# Tuning a minibinder against a streptococcal flavin reductase

The target was a flavin reductase from Streptococcus, or possibly one domain of it. Its modelled binding site spanned helices, strands and loops, mixing charged and polar residues with hydrophobic patches.

Target sequence: MIREIPLEKAHRILALSSVTFVSSATEDDKNIMPAGWVGTVATDILSVIMDSANYTRKVMENSGYFVLQVPRASQSDLIVELAKSRHVHEDKLAKLSFFDPSNQGYPLLEDCLAWVVCEIIPEQRNQEVYDLFLGRIVAAWADDSVFRAGRWHLDQVDPQNRPVHYVAGGQFYQTGNGFQLADPFTAD

The starting design was a helical minibinder of 92 residues: MEELRRRLDRLEKRYAEIAEVMLRIMRKNGVADHLGGLSPEMISIAAVARYVEENPGDFEPDDLAEMQALVDIQLQIREQILATTREIRARR

The two are predicted to dock like this:
């Protein structure tokens, strides 16, 4: 089931994924594309690199927000497909389904594992010089079969339904099983 | 406002065309994987420009010259896109 994540733990969804889908929407416009250069800046601040001519960048500059979503390994073909030219965005959107539990109009892509909505922190020089966008986390959700209590739980999950790592040139790695060291500090 | 939006559309089309040419040259020279991109939409011009400046030996000489020229043009178009976008936003 899709459940809300406490905002102070939402950044943890990026710990197991080197590639996301980035999306945004206004009343009149919407787009989605893969993004491989995402990062955690603070517990409540994420980053994404968006080239100046990416269509999604124009949408998110107008809307003031972006959504990052963690794909499944089974969505690896979709990652490649959505990386194609922005000039075919109508065709690529028509075959996709979006939802938003908050009814704010956020474009959350169905079948992903986790979603985070970030309001853009305006930093004009970062955006113009480095194509770098910082965003404050304002909402987050995850599939509770894979992510709950601020952690991934993947050992009983089919590898195709786990986060995926993109390296380069179409090369992907699947997420393996976890392991646990003794907790030298506290149990939680 | 319509004139500014038409100007932006023209700039973005040209930008995308140049990005596709640059990607093809990078693939020809076996270096496209260094930037992690599958398409022009995933590649930052800042990253491409830095790569070309730091790794000229990774390109055939004629391809290097073409890449350098395309990077220069792309950076100029980028500046115009940013300026036009700011002007559109200021008139909202």
């Amino acid at each position: 089931m899709i459940r809300e994540i406490p905002l102070e733990k939402a950044h943890r969804i990026l710990a197991l994924s080197s590639v996301t889908f980035v999306s945004s929407a206004t009343e009149d416009d919407k787009n989605i594309m893969p993004a491989g250069w995402v990062g955690t800046v603070a517990t409540d601040i994420l980053s994404v690199i968006m080239d100046s001519a990416n269509y999604t960048r124009k949408v998110m500059e107008n809307s003031g927000y972006f959504v990052l979503q963690v794909p499944r390994a089974s969505q690896s073909d979709l990652i490649v497909e959505l990386a194609k030219s922005r000039h075919v965005h109508e065709d690529k959107l028509a075959k996709l389904s979006f939802f938003d539990p908050s009814n704010q109009g956020y474009p959350l892509l169905e079948d992903c594992l986790a979603w985070v909505v970030c309001e853009i922190i305006p930093e004009q020089r970062n955006q113009e010089v480095y194509d770098l966008f910082l965003g404050r986390i304002v909402a987050a959700w995850a599939d509770d079969s894979v992510f709950r209590a601020g952690r991934w739980h993947l050992d009983q999950v089919d590898p195709q339904n786990r986060p995926v790592h993109y390296v380069a040139g179409g090369q992907f790695y699947q997420t393996g099983n976890g392991f646990q060291l003794a907790d030298p500090f506290t149990a939680d | 406002m319509e004139e500014l939006r038409r100007r932006l559309d023209r700039l973005e089309k040209r930008y995308a065309e140049i990005a596709e040419v640059m990607l093809r040259i990078m693939r020809k020279n076996g270096v496209a994987d260094h930037l992690g991109g599958l398409s022009p939409e995933m590649i930052s011009i800042a990253a491409v420009a830095r790569y070309v400046e730091e790794n000229p030996g990774d390109f055939e000489p004629d391809d290097l010259a073409e890449m350098q020229a395309l990077v220069d043009i792309q950076l100029q178009i980028r500046e115009q896109i940013l300026a036009t976008t700011r002007e559109i936003r200021a008139r909202r």

All structures and effects described here were computed, and none was measured in an experiment. Each trial was compared with the template, meaning the best design up to that point. Changes always refer to the binder, and target residues are marked as such.

## Helix 4 and the central loop

Trial 1, E41D/R78E, shortened an acidic side chain in the binder's central loop and reversed a charge on helix 4. The starting design could not be placed reliably on the target, so the old residues had no known partners. Predicted affinity fell. The variant's placement was uncertain too, leaving no contacts to explain the loss.

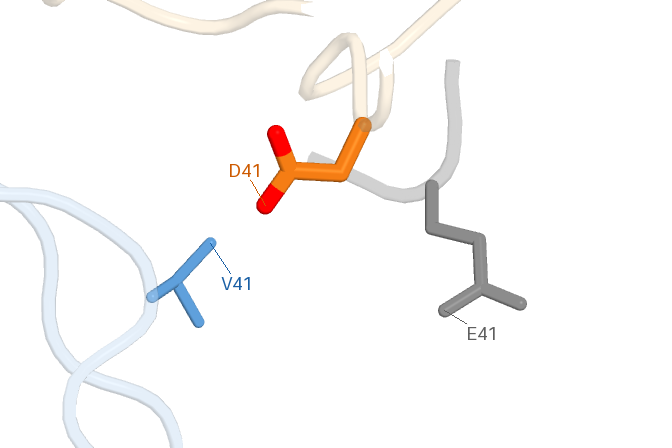
E41D is shown near target V41, with the old binder laid onto the new pose, the old side chain gray, the new one orange and the target blue. Throughout, dashed lines are the polar contacts of just the one model drawn; the discussion ignores those that don't recur across predictions.

Trial 2, T85R, put a long, positive side chain in place of a small polar one on helix 4, again with no known partner. Predicted affinity stayed about level, and the binder still lacked a dependable pose.

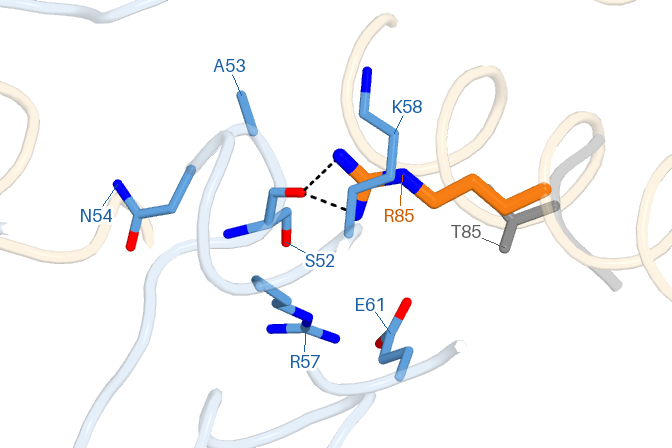
T85R is shown with target S52, A53, N54, R57, K58 and E61.

In trial 3, R78K/R86L exchanged two helix 4 arginines, their contacts unknown, for a lysine and a leucine. The predicted effect was negative. With the pose still unsettled, neither change could be singled out, and the starting design remained the template.

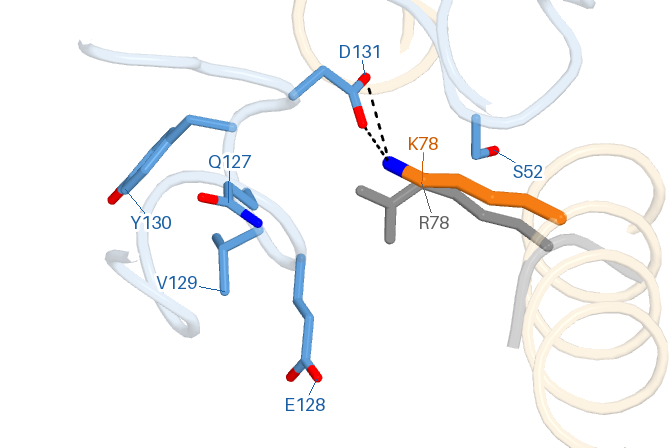
R78K is shown with target S52 and the stretch from Q127 to D131.

## Helix 3 and the surrounding contacts

Trial 4, A46L, enlarged a helix 3 alanine whose contacts were likewise undefined. Predicted affinity rose sharply, and A46L entered the template. The binder now took a well-defined pose, with L46 lying against target Y130 and D131. Leucine offers more nonpolar surface than alanine, which may have helped it settle beside the aromatic ring or steadied this part of the binder.

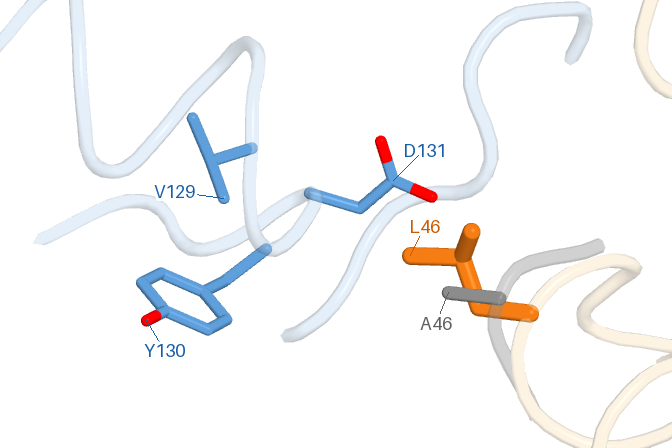
A46L is shown beside target V129, Y130 and D131.

Trial 5 made the loop change S39L. The serine had rested on target A83 and hydrogen-bonded to its backbone. Predicted affinity hardly moved, and serine stayed. Leucine gave up the hydrogen bond but touched target V80 as well as A83, while binder E41 gained a backbone bond to that alanine. These gains and losses may have roughly cancelled.

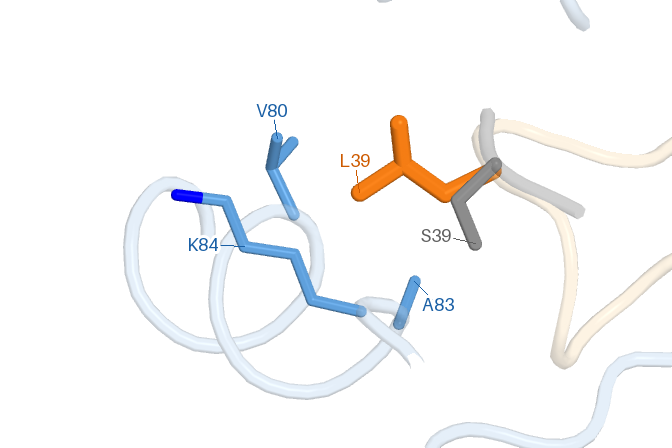
S39L is shown with target V80, A83 and K84.

Trial 6 was Y15K/S44N. On helix 1, Y15 had hydrogen-bonded to target D51 and lain against D51 and A53, while loop residue S44 touched target W37. The pair was predicted to destabilize the complex and was dropped. Yet K15 formed a salt bridge with target D51 and a hydrogen bond to S52, and N44 added a hydrogen bond to target D131. Polar groups must shed water to pair up, so the new bonds may not have repaid that cost.

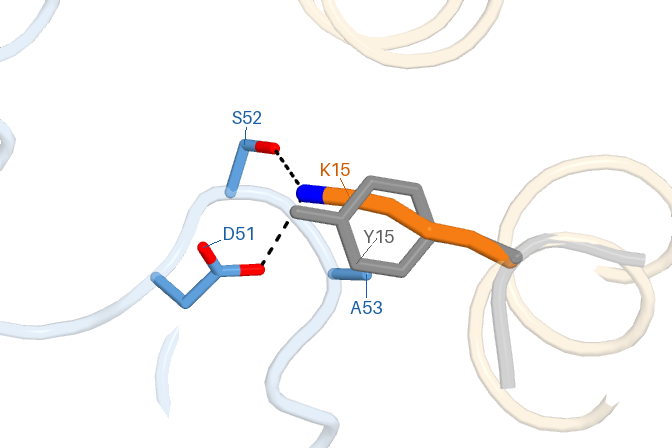
Y15K is shown with target D51, S52 and A53.

In trial 7, L38M/M42W altered two hydrophobic loop residues. L38 had contacted target A83 and Y166, and M42 had contacted target P34 and A83. The predicted effect was neutral, so neither change was kept. M38 met target V80 and Y166, and W42 reached target V19, P34 and Y166. This patch seemed to accept more than one arrangement of nonpolar side chains.

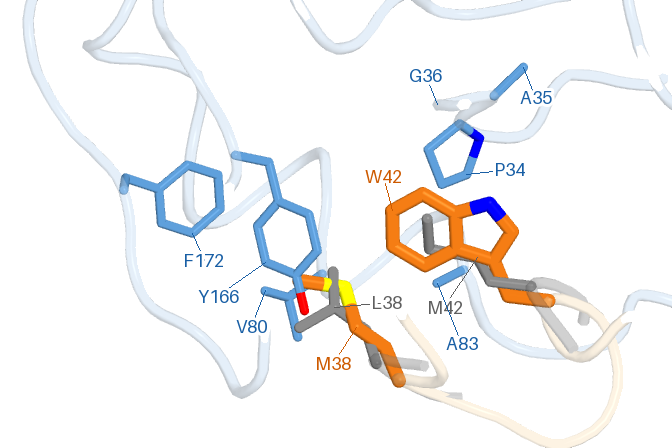
L38M and M42W are shown among target P34, V80, A83, Y166 and F172.

Trial 8, S39G/T85G, removed the serine side chain bonded to the backbone of target A83 and a threonine that only grazed target E61. Predicted affinity was higher, and both changes joined A46L in the template. G39 just brushed target A83, and G85 had no lasting contact. Elsewhere, binder E12 gained contact with target K58 and a hydrogen bond to H87, and binder E41 gained a hydrogen bond to target N54. The glycines may have let other residues seat better, though neither could be credited alone.

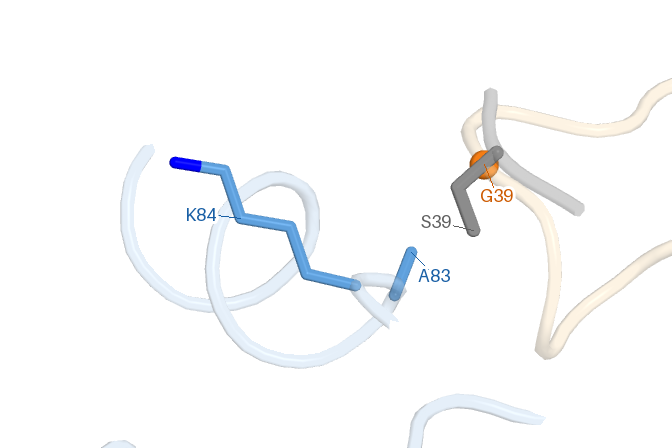
S39G is shown next to target A83 and K84.

## Side chains along the helices and the tail

Trial 9, D9R/K13R, placed two arginines on helix 1. D9 had no regular partner, and K13 leaned on target H87. There was little difference in predicted affinity, and the template stood. R9 found no partner either, and R13 only skimmed the histidine, suggesting that these positions contributed little.

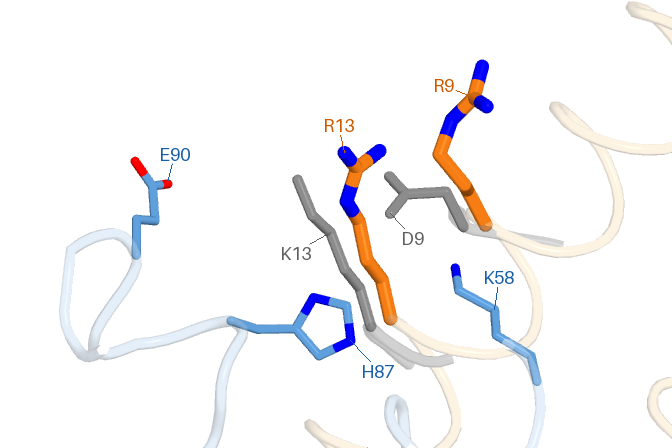
D9R and K13R are shown with target K58, H87 and E90.

Trial 10, L46H, replaced the leucine that sat against target Y130 in the template. Predicted affinity fell steeply, and leucine was retained. Histidine made only glancing contact with target V129 and D131, and binder E12 lost its hydrogen bond to target H87. Since alanine and histidine both fared much worse than leucine, this position probably needed a side chain that was both sizeable and nonpolar.

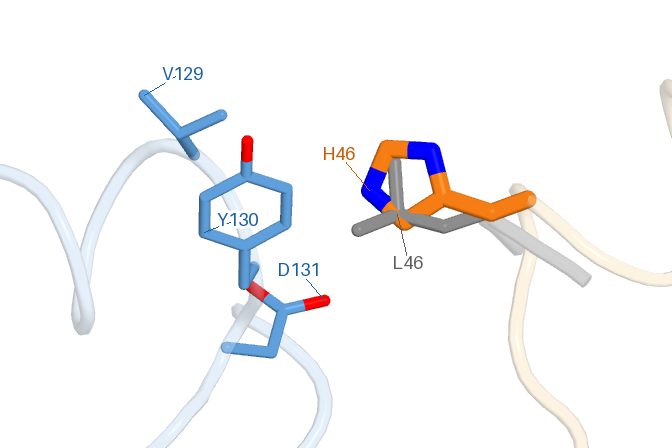
L46H is shown beside target V129, Y130 and D131.

Trial 11 was R78I, on helix 4. The arginine had formed a salt bridge with target D131, hydrogen-bonded to the backbone of target E128 and touched target S52, although it lay near the positive target R57. The change was predicted to destabilize the complex greatly and was discarded. Isoleucine kept only the S52 contact, while binder R86 lost its packing against target E128 and binder E12 its bond to target H87. Arginine's polar links apparently outweighed any repulsion from the nearby like charge.

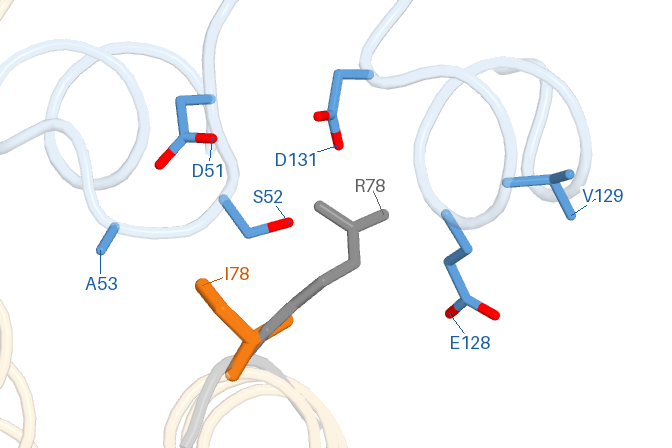
R78I is shown with target D51, S52, A53, E128, V129 and D131.

In trial 12, K13L removed the charge from the helix 1 residue resting on target H87. Predicted affinity was essentially unchanged, so lysine stayed. Leucine scarcely reached the histidine, and binder E41 lost contact with target K84. The similar results for lysine, arginine and leucine suggested a tolerant position.

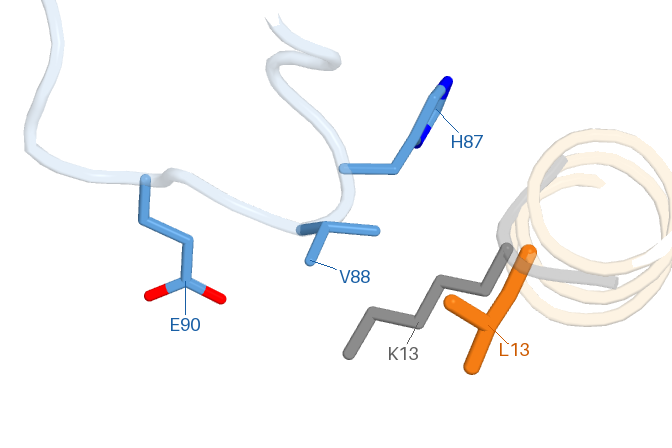
K13L is shown with target H87, V88 and E90.

Trial 13, R92M, changed the binder's C-terminal residue, which had lain against target N62. This left predicted affinity about where it was, and the template was kept. Methionine made only faint contact with N62, so that interaction probably added little.

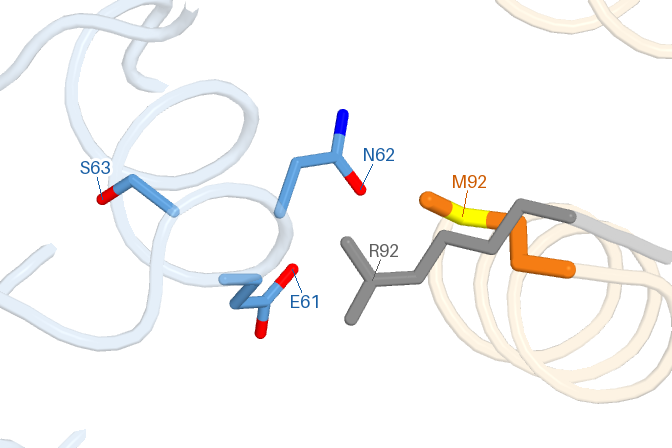
R92M is shown with target E61, N62 and S63.

## The central loop and the target backbone

Trial 14 made the change E41I. The glutamate had nestled among target M33, A83, K84 and S85. Its side chain hydrogen-bonded to target N54 and the backbone of target R86, while its own backbone bonded to N54 and the backbone of A83. Predicted affinity was lower, and glutamate stayed. Isoleucine preserved the packing and the backbone bond to N54 but lost the other hydrogen bonds. Filling the space was apparently not enough where the target offered polar partners.

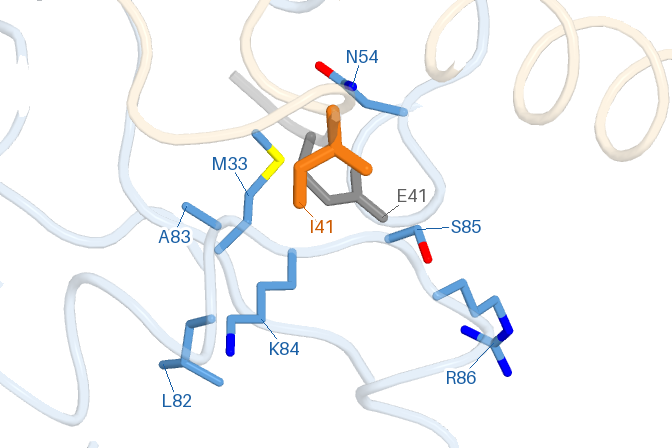
E41I is shown with target M33, N54 and the stretch from L82 to R86.

Trial 15, E41F/I45N, changed the same glutamate along with a helix 3 isoleucine whose backbone bonded to target D51. The predicted effect was strongly negative, and the pair was set aside. F41 touched only target A83 and S85 and made no hydrogen bonds, whereas N45 kept the backbone bond and also pressed against D51. Binder E12, S44 and I81 lost interactions too. A rigid ring may have fitted poorly at position 41, but losing the hydrophobic I45 could also have mattered.

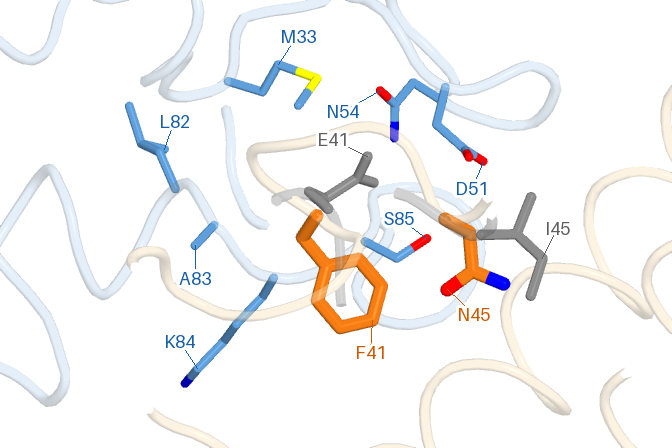
E41F and I45N are shown with target M33, D51, N54, A83, K84 and S85.

## The helices around target D51 to A53

Trial 16 was D33H/R78K. On helix 2, D33 had hydrogen-bonded to the backbone of target G169, while R78 engaged target S52, E128 and D131. Predicted affinity fell a long way, and neither change was kept. H33 lost the bond and only brushed target A168 and G169. K78 retained the salt bridge to D131 and hydrogen-bonded to S52, but no longer bonded to the E128 backbone. Arginine's broad, branched tip may have linked partners that lysine could not, although D33H could equally have caused the loss.

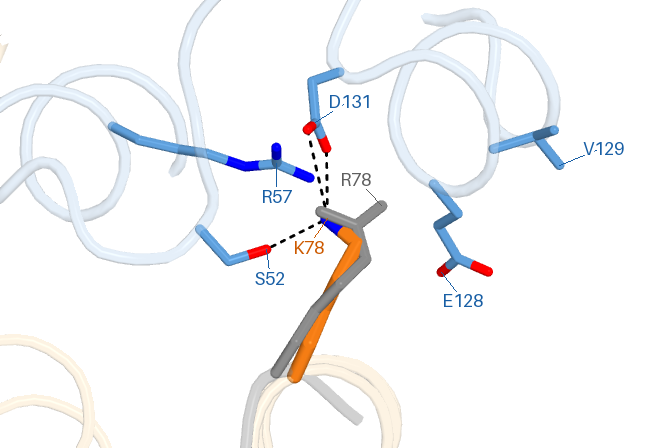
R78K is shown with target S52, R57, E128, V129 and D131.

Trial 17 combined E12H/I81M. E12 had lain against target K58 and H87, forming a salt bridge with the first and a hydrogen bond with the second, and I81 had touched target A53. Predicted affinity was far lower, so the template stood. H12 stayed against both partners but lost those bonds, bonding instead to the backbone of target A53, while M81 kept its contact. The missing salt bridge was a plausible cause, though the two changes were not tested separately.

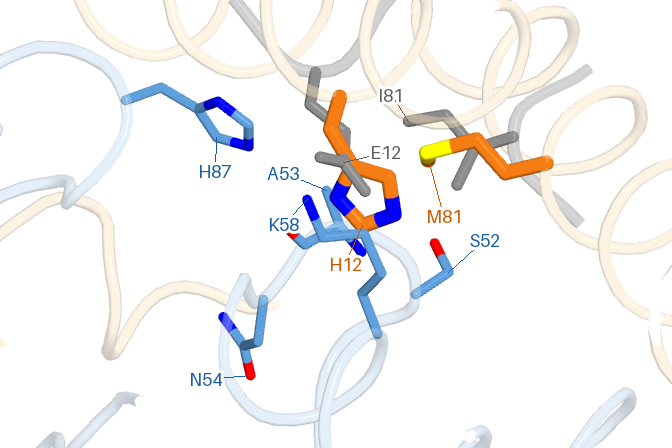
E12H and I81M are shown with target S52, A53, N54, K58 and H87.

Trial 18, Y15A, cut back the tyrosine that hydrogen-bonded to target D51 and lay against D51 and A53. The change was predicted to stabilize the complex and was kept. A15 hardly reached A53, but binder R78 gained a hydrogen bond to target S52, and binder I81 came to rest on that serine. Removing the ring may have let helix 4 fit this target loop more closely, which the long lysine of trial 6 might not have allowed. Binder L46 also lost contact with target Y130, so that contact alone did not explain leucine's value.

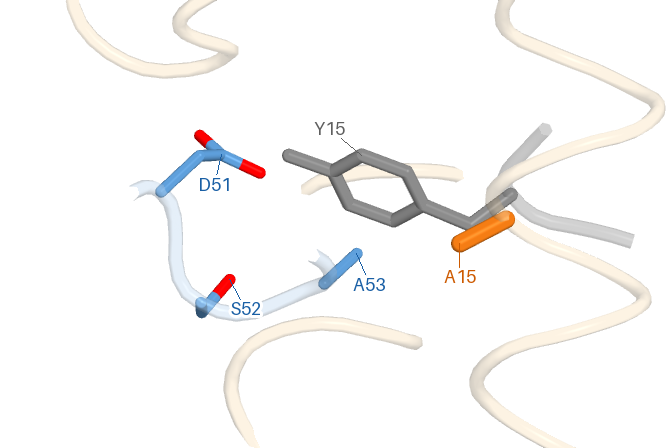
Y15A is shown with target D51, S52 and A53.

## The whole interface

The best design carried Y15A/S39G/A46L/T85G. Its interface was modelled with confidence, and its predicted affinity was far higher than that of the start.

Final sequence: MEELRRRLDRLEKRAAEIAEVMLRIMRKNGVADHLGGLGPEMISILAVARYVEENPGDFEPDDLAEMQALVDIQLQIREQILATGREIRARR

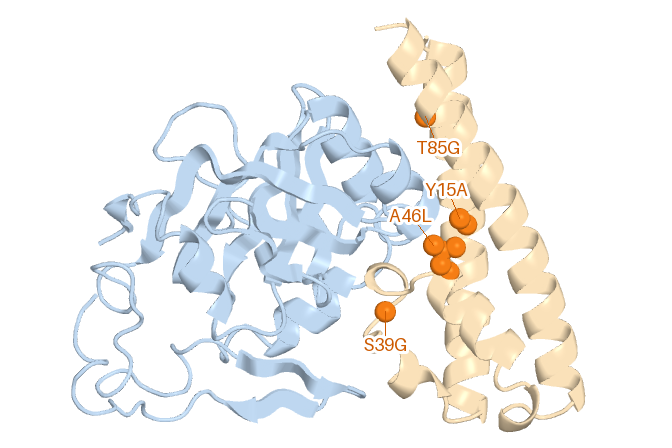
The final complex is shown with the target pale blue, the binder pale orange and the side chains that differ from the start as orange spheres.

The predictions most clearly favored three binder residues: a nonpolar leucine at 46, an arginine at 78 to link target D131 with the E128 backbone, and a glutamate at 41 to bond with target N54 and the R86 backbone. Paired changes gave less certain support to a glutamate at 12, facing target K58 and H87, and an aspartate at 33, facing target G169. Small residues were favored at 15 and, as a pair, at 39 and 85. Positions 38 and 42 accepted other hydrophobic side chains, and 9, 13 and 92 tolerated the substitutions tried.

The predictions argued against alanine or histidine at 46 and against nonpolar replacements at 41 or 78. Extra polar bonds from 15 and 44 together also came with lower predicted affinity. Overall, they favored preserving the charged side chains that met the target's backbone and complementary charges, and avoiding bulk at 15 beside target D51 to A53.